Mutations in a nanobody designed against NrdH

The target was the bacterial glutaredoxin-like protein NrdH: MTAINIKSARVVIYTTLRCPHCQHLKRWLKRNKVPFLDFNVGKPGKMQKQFFEIGGQTVPLIVIGSNKFVGFNPNQLKKVLQREGLL

The starting binder was a 119-residue nanobody: EVQLVESGGGLVQPGGSLRLSCAASGRTSGIYDMGWFRQAPGQEREFVALIIISSGRTDYSDSAKGRFTISRDNAKNTVYLQMNSLKPEDTGVYFCAALVGGGSSRFYWGQGTQVTVSS

The predicted pose of the binder on its target:
């Protein structure tokens, strides 16, 4: 039995459009076939408000389960994704 | 790397006007946009207005449209919020914010300036 689950993308990233490190992160996730939700926080709205509420200040911000990671570190990210069964 | 200093807050009667200023200093060439948020006691910080530095395009919250105007003085790295037809619901601390680019992007905040709308 498969339930509809908004958690189907277990990786959430917070990004802006003019952010090279955000672009590198997205390319890496796509190349490794890791599904993710990309929340643009450069514009006011629900996603930016959520970003500030969780203490966000710098993008990219990566959220996997209860863990938050600032910036793009591919070695760290790979280890975390493997641990979570997402890679 | 970017400092933001707000001014212009105060006590005003309902229906009155105030003009807030936010002066940016430091590495201002990296600023993508500047804007205003506000926070009333016991409430979450909420968006009020922004201006995109490169184009001059503006955006407003529903509560600000028609009453507030954001503008800027390019020569002084300063943005303004002209607030007209003020209501008690506009009471709160108004924060200037800047989105600054680089490899990553970062939000910078001013200290806030108090606006009180009361008879």
């Amino acid at each position: 039995m498969t339930a509809i689950n908004i958690k189907s993308a277990r990786v959430v990233i917070y990004t802006t459009l003019r952010c090279p490190h955000c672009q590198h992160l997205k390319r890496w996730l796509k190349r490794n076939k890791v599904p993710f939700l990309d929340f643009n926080v450069g514009k006011p709205g629900k996603m930016q408000k959520q970003f500030f509420e969780i203490g966000g200040q710098t993008v990219p911000l990566i959220v996997i389960g209860s863990n938050k990671f600032v910036g793009f570190n591919p070695n760290q990210l790979k280890k975390v994704l493997q641990r979570e069964g997402l890679l | 790397e970017v400092q933001l200093v707000e001014s212009g807050g105060g006590l005003v009667q309902p229906g009155g006007s105030l003009r807030l200023s936010c002066a940016a200093s430091g590495r201002t060439s990296g600023i993508y946009d500047m804007g205003w948020f506000r926070q009333a006691p016991g409430q979450e910080r909420e968006f009020v207005a922004l201006i995109i530095i490169s184009s001059g395009r503006t955006d407003y919250s529903d509560s600000a449209k028609g009453r507030f105007t954001i503008s800027r003085d390019n020569a002084k790295n300063t943005v303004y919020l002209q607030m007209n037809s003020l209501k008690p619901e506009d009471t709160g601390v108004y924060f200037c914010a800047a989105l600054v680019g680089g490899g990553s992007s970062r939000f910078y905040w001013g200290q806030g300036t108090q606006v009180t709308v009361s008879s």

Residues are numbered sequentially along each chain, without an antibody numbering scheme. All structures and binding outcomes here were computed, and none was measured.

The site ran from the target's Thr16, Cys19 and His21, across Gln57 to Val59, to a hydrophobic patch formed by Val41, Phe51 and Phe52. The binder's CDR3 lay along it, making backbone hydrogen bonds with His21, Val59 and Gln57. From the framework, Phe37 and Trp109 rested on the target's Phe52, and Glu44 formed a salt bridge with its Lys49. The binder's Phe47 and Leu50 covered the target's Pro44.

Assessed computationally, the binder mutation Ser104→Ile fell far short of the starting design. This CDR3 serine had hydrogen-bonded to the target's His21 and to the backbone of Val59. Isoleucine has no hydroxyl to do that, which may be why the mutant could not be placed reliably on the target.

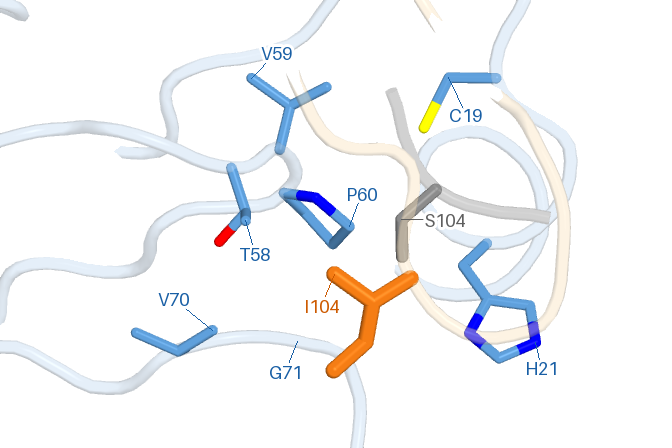
Ser104→Ile near the target's His21, Thr58 and Val59, with the old side chain gray, the new one orange and target residues blue. These views use one predicted model apiece and draw its polar contacts as dashes; the text counts only contacts that most of the models share.

For Gly103→Asp, also in CDR3, the prediction was a setback. Glycine had made a backbone hydrogen bond with the target's His21, and with aspartate the binding geometry became uncertain. A charge may be unwelcome beside the target's Pro20, though the contacts did not establish a cause.

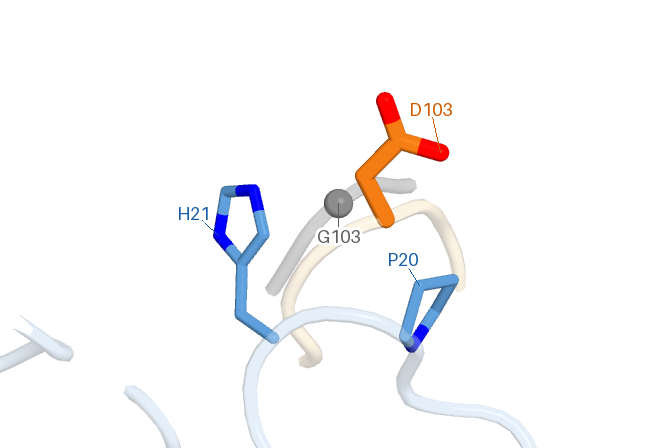
Gly103→Asp beside the target's Pro20 and His21.

The predicted outcome of Ser104→Phe was a loss of binding. The ring lay against the target's His21 and Thr58, but both of serine's hydrogen bonds disappeared. Together with the isoleucine mutant, this suggested that nonpolar contact could not replace the small hydroxyl here.

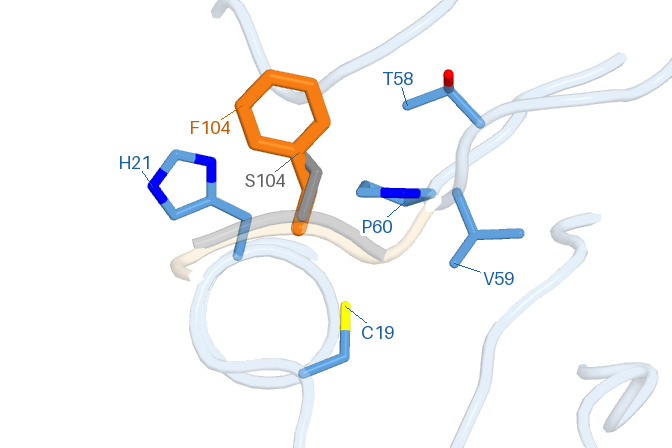
Ser104→Phe with the target's His21, Thr58 and Val59.

With Leu99→Trp engineered into CDR3, the binder was expected to be a much looser partner. Leucine had only grazed the target's Gly42, and the mutant had no dependable docked arrangement. The large indole may have disturbed the loop, but so slight an original contact explained little.

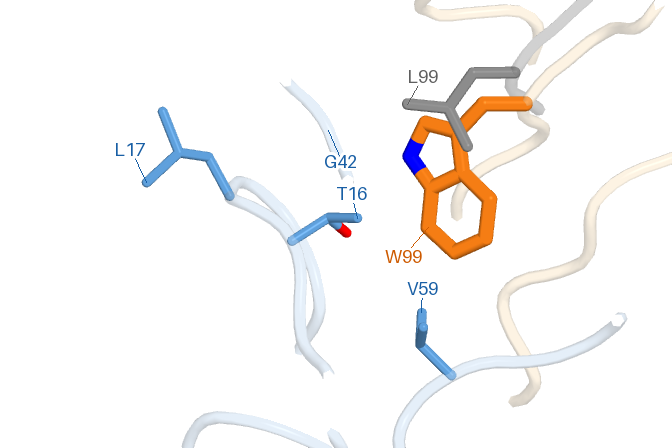
Leu99→Trp near the target's Thr16, Leu17 and Gly42.

The modelled effect of Ser105→Ile was strongly negative. This CDR3 serine had hydrogen-bonded to the target's Thr16 while its backbone paired with Val59. No convincing complex emerged with isoleucine, whose branched, nonpolar side chain probably suited this polar spot poorly.

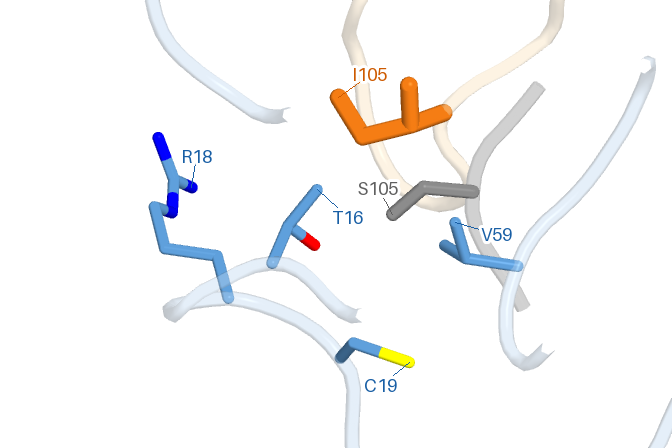
Ser105→Ile among the target's Thr16, Cys19 and Val59.

Computed binding for Ser105→Arg was far weaker, and the binder's position was again unresolved. Arginine can donate hydrogen bonds, but replacing serine with it would bring a long, positive side chain near the target's Arg18. Crowding and repulsion were both plausible causes.

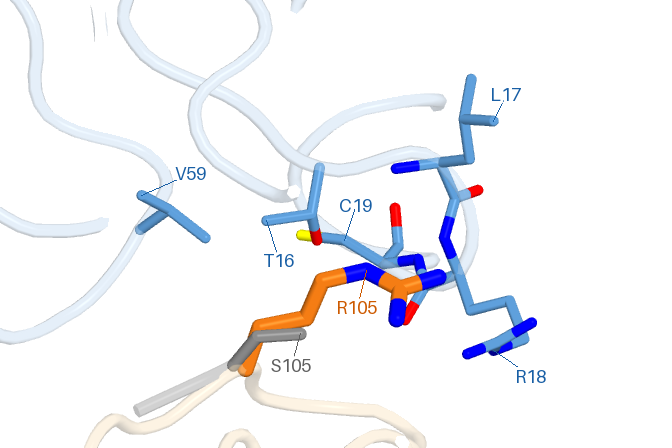
Ser105→Arg laid onto the earlier design's pose, near the target's Thr16, Arg18 and Cys19.

When assessed, Ser105→Tyr was predicted to underperform the starting design badly. It gave no trustworthy model of the complex. Tyrosine keeps a hydroxyl, but at the far end of a rigid ring, where it probably could not reproduce serine's bond to the target's Thr16.

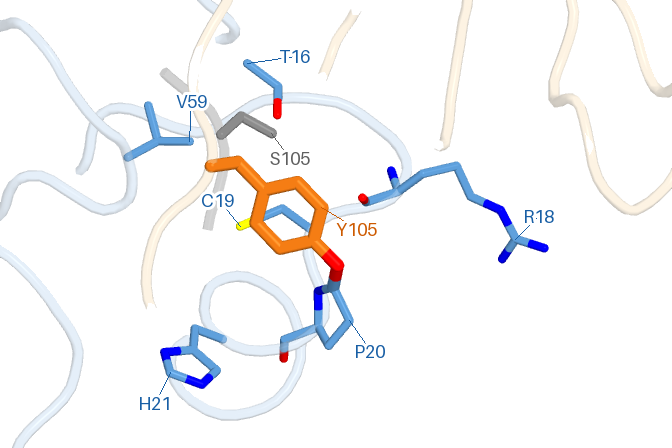
Ser105→Tyr with the target's Thr16, Arg18, Cys19 and Val59.

Ser105→Gln amounted to a neutral change in predicted binding. Glutamine kept the bonds to the target's Thr16 and Val59, added one to the backbone of Arg18, and packed against Cys19. A flexible, uncharged polar side chain evidently fitted, although the extra contacts brought no clear benefit and serine stayed.

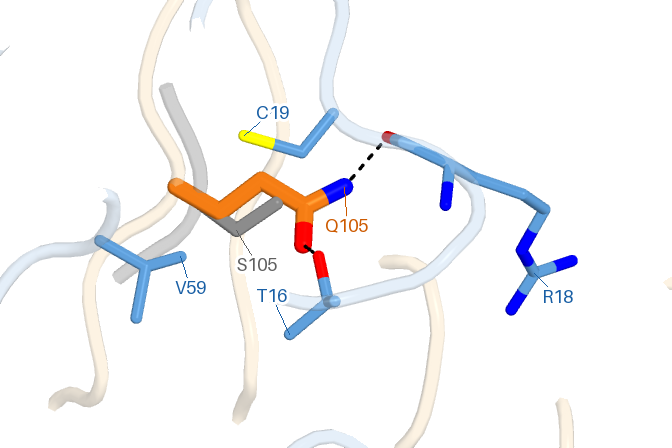
Ser105→Gln beside the target's Thr16, Arg18, Cys19 and Val59.

The computed outcome of Phe107→Leu was a large loss of binding. This CDR3 ring had sat against the target's Val41, Phe51 and Phe52, with its backbone bonded to Gln57. The mutant found no well-defined position, perhaps because leucine lacked the broad, flat face needed to cover that patch.

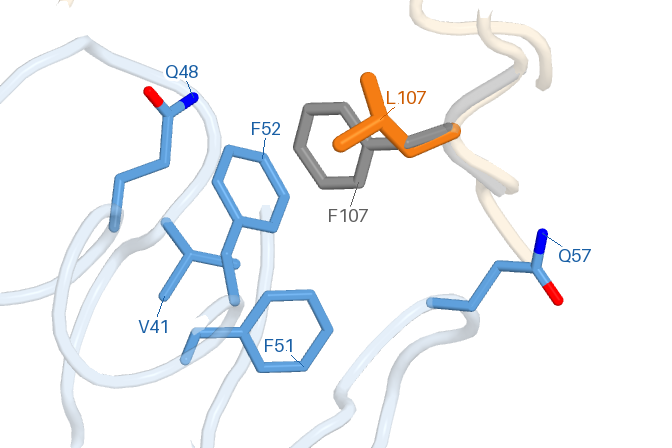
Phe107→Leu laid onto the earlier design's pose, by the target's Val41, Phe51 and Phe52.

Engineering Tyr32→Leu into CDR1 was predicted to make a much tighter partner. Tyrosine had packed against the target's Arg18 and hydrogen-bonded to its backbone, whereas leucine kept only the packing. Elsewhere, the binder's Ser104 gained a backbone hydrogen bond to His21, and its Ser105 lost the bond to Thr16. The smaller residue may have let CDR3 settle differently, but these exchanges did not account for so large a gain. This mutant became the best design so far, and Leu32 was carried forward.

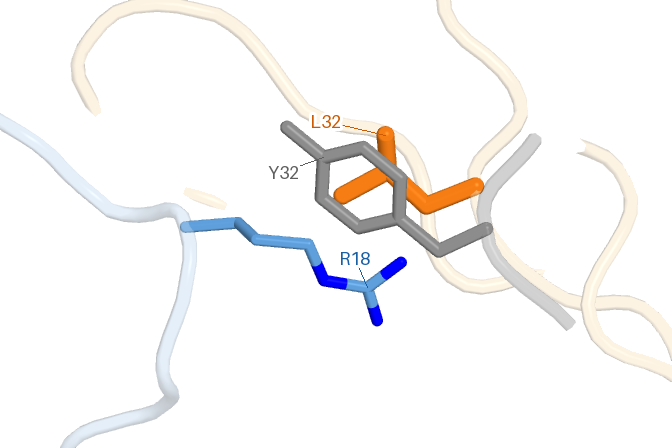
Tyr32→Leu next to the target's Arg18.

The predicted effect of Gly103→Leu on that design was neutral. Leucine preserved the backbone bond with the target's His21 and added packing on Pro20 and His21. The binder's Ser105 regained its bond to Thr16, while Ser104 lost its new backbone bond. Since leucine fitted, aspartate's earlier trouble seemed more a matter of charge than size, though the two were tested in different backgrounds. Glycine was retained.

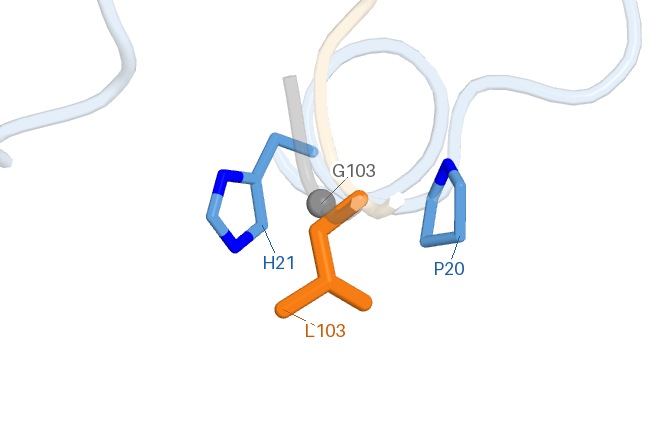
Gly103→Leu alongside the target's Pro20 and His21.

For Asp33→Ser in CDR1, computed binding was much weaker than in the best design so far. Aspartate had formed a salt bridge with the target's Arg18, which neutral serine cannot replace. The mutant could not be docked with confidence, suggesting that this charge pair helped locate the binder.

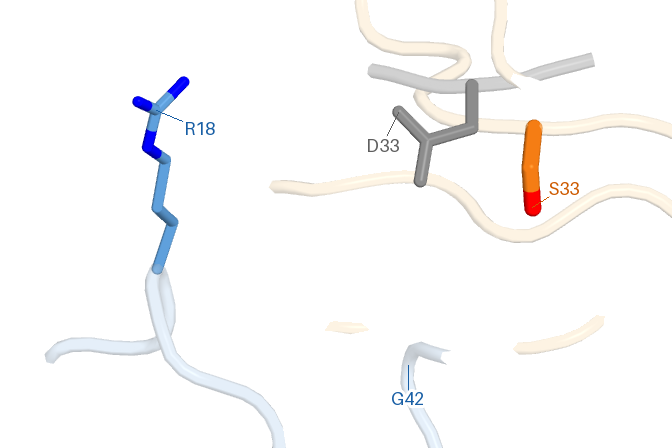
Asp33→Ser near the target's Arg18 and Gly42.

Assessed against the best design so far, Phe107→Val did far worse in the prediction. Its placement on the target was uncertain. Valine is shorter even than leucine, and presumably left much of the target's Val41, Phe51 and Phe52 uncovered.

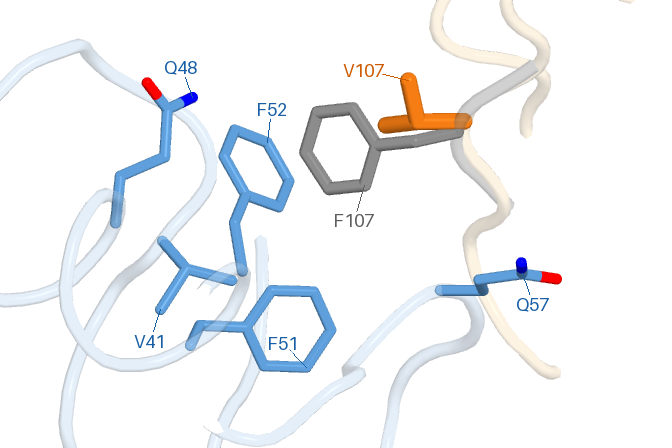
Phe107→Val laid onto the earlier design's pose, facing the target's Val41, Phe51 and Phe52.

Phe107→Tyr came out as a major predicted setback. It too lacked a reliable bound structure, despite keeping the ring. The added hydroxyl may have pointed into the target's hydrophobic patch with no partner, so aromatic character alone did not seem sufficient.

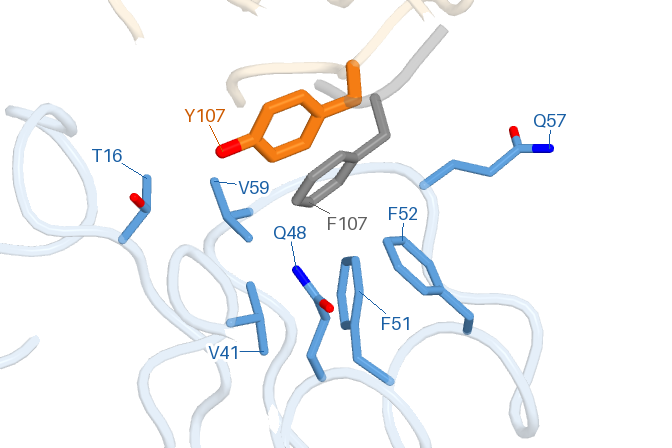
Phe107→Tyr with the target's Val41, Phe51, Phe52 and Val59.

The predicted outcome of Ser105→Asp was a gain in binding. In the best design so far, serine had retained only its backbone pairing with the target's Val59. Aspartate kept this, restored the hydrogen bond to Thr16 and packed against Cys19. The binder's Leu32 lost its contact with Arg18, and Ser104 lost its backbone bond to His21. A compact hydrogen-bond acceptor seemed to suit the spot, and negative charge may have helped near Arg18, although no salt bridge appeared. Asp105 was carried forward with Leu32.

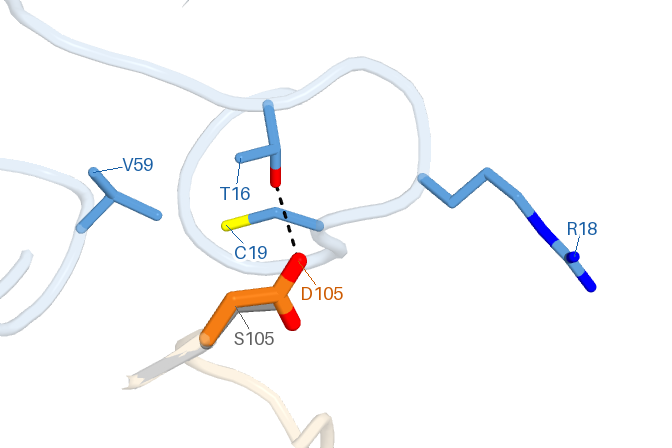
Ser105→Asp among the target's Thr16, Arg18, Cys19 and Val59.

With Phe107→Trp added, the binder was expected to be a tighter partner than the best design so far. Tryptophan kept the packing on the target's Val41, Phe51 and Phe52 and extended it to Val59. It also preserved the backbone pairing with Gln57 and gained another hydrogen bond to that residue. The indole probably covered the patch more fully than phenylalanine, without tyrosine's projecting hydroxyl. The mutation was kept.

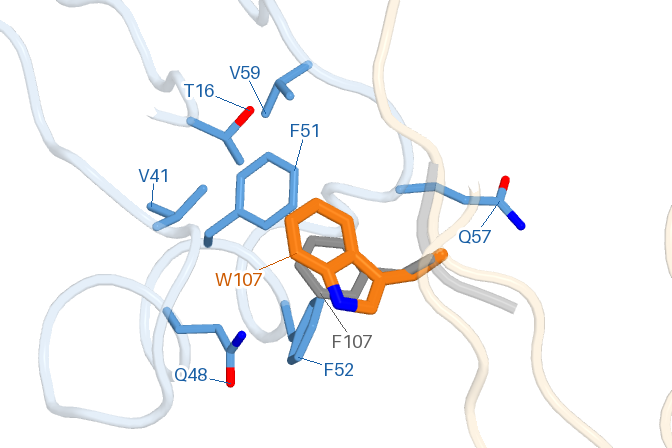
Phe107→Trp with the target's Val41, Phe51, Phe52, Gln57 and Val59.

The best design overall combined Tyr32→Leu, Ser105→Asp and Phe107→Trp. Its interface was modelled with confidence, and it was predicted to bind far better than the starting design.

Its sequence was: EVQLVESGGGLVQPGGSLRLSCAASGRTSGILDMGWFRQAPGQEREFVALIIISSGRTDYSDSAKGRFTISRDNAKNTVYLQMNSLKPEDTGVYFCAALVGGGSDRWYWGQGTQVTVSS

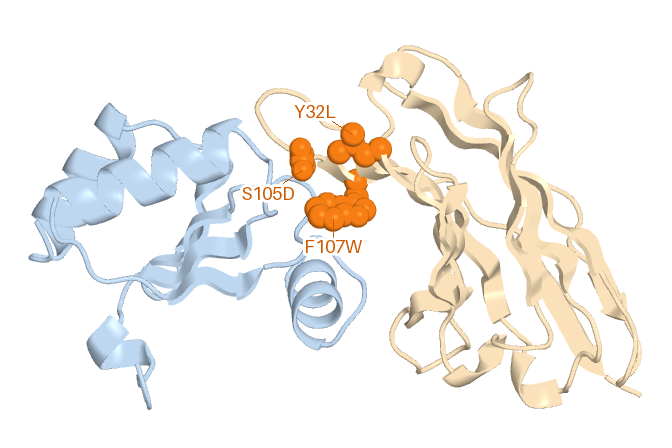
The whole final complex, with the target pale blue, the binder pale orange and the side chains that differ from the start as orange spheres.

The predictions favored a CDR3 that kept its backbone bonds to the target's His21, Val59 and Gln57, with a large, mostly nonpolar aromatic at binder position 107. Tryptophan did best there and phenylalanine served, while leucine, valine and tyrosine were strongly disfavored. Position 105 did best with aspartate facing the target's Thr16 and Cys19, and accepted serine or glutamine, but not isoleucine, arginine or tyrosine. Position 104 preferred serine to the hydrophobic residues tried, and position 103 took glycine or leucine but not aspartate.

Near the target's Arg18, the predictions favored keeping the binder's Asp33 and using leucine rather than tyrosine at position 32. They argued against tryptophan at binder position 99. The framework contacts with the target's Pro44, Lys49 and Phe52 persisted in the final model, but their side-chain preferences remained untested.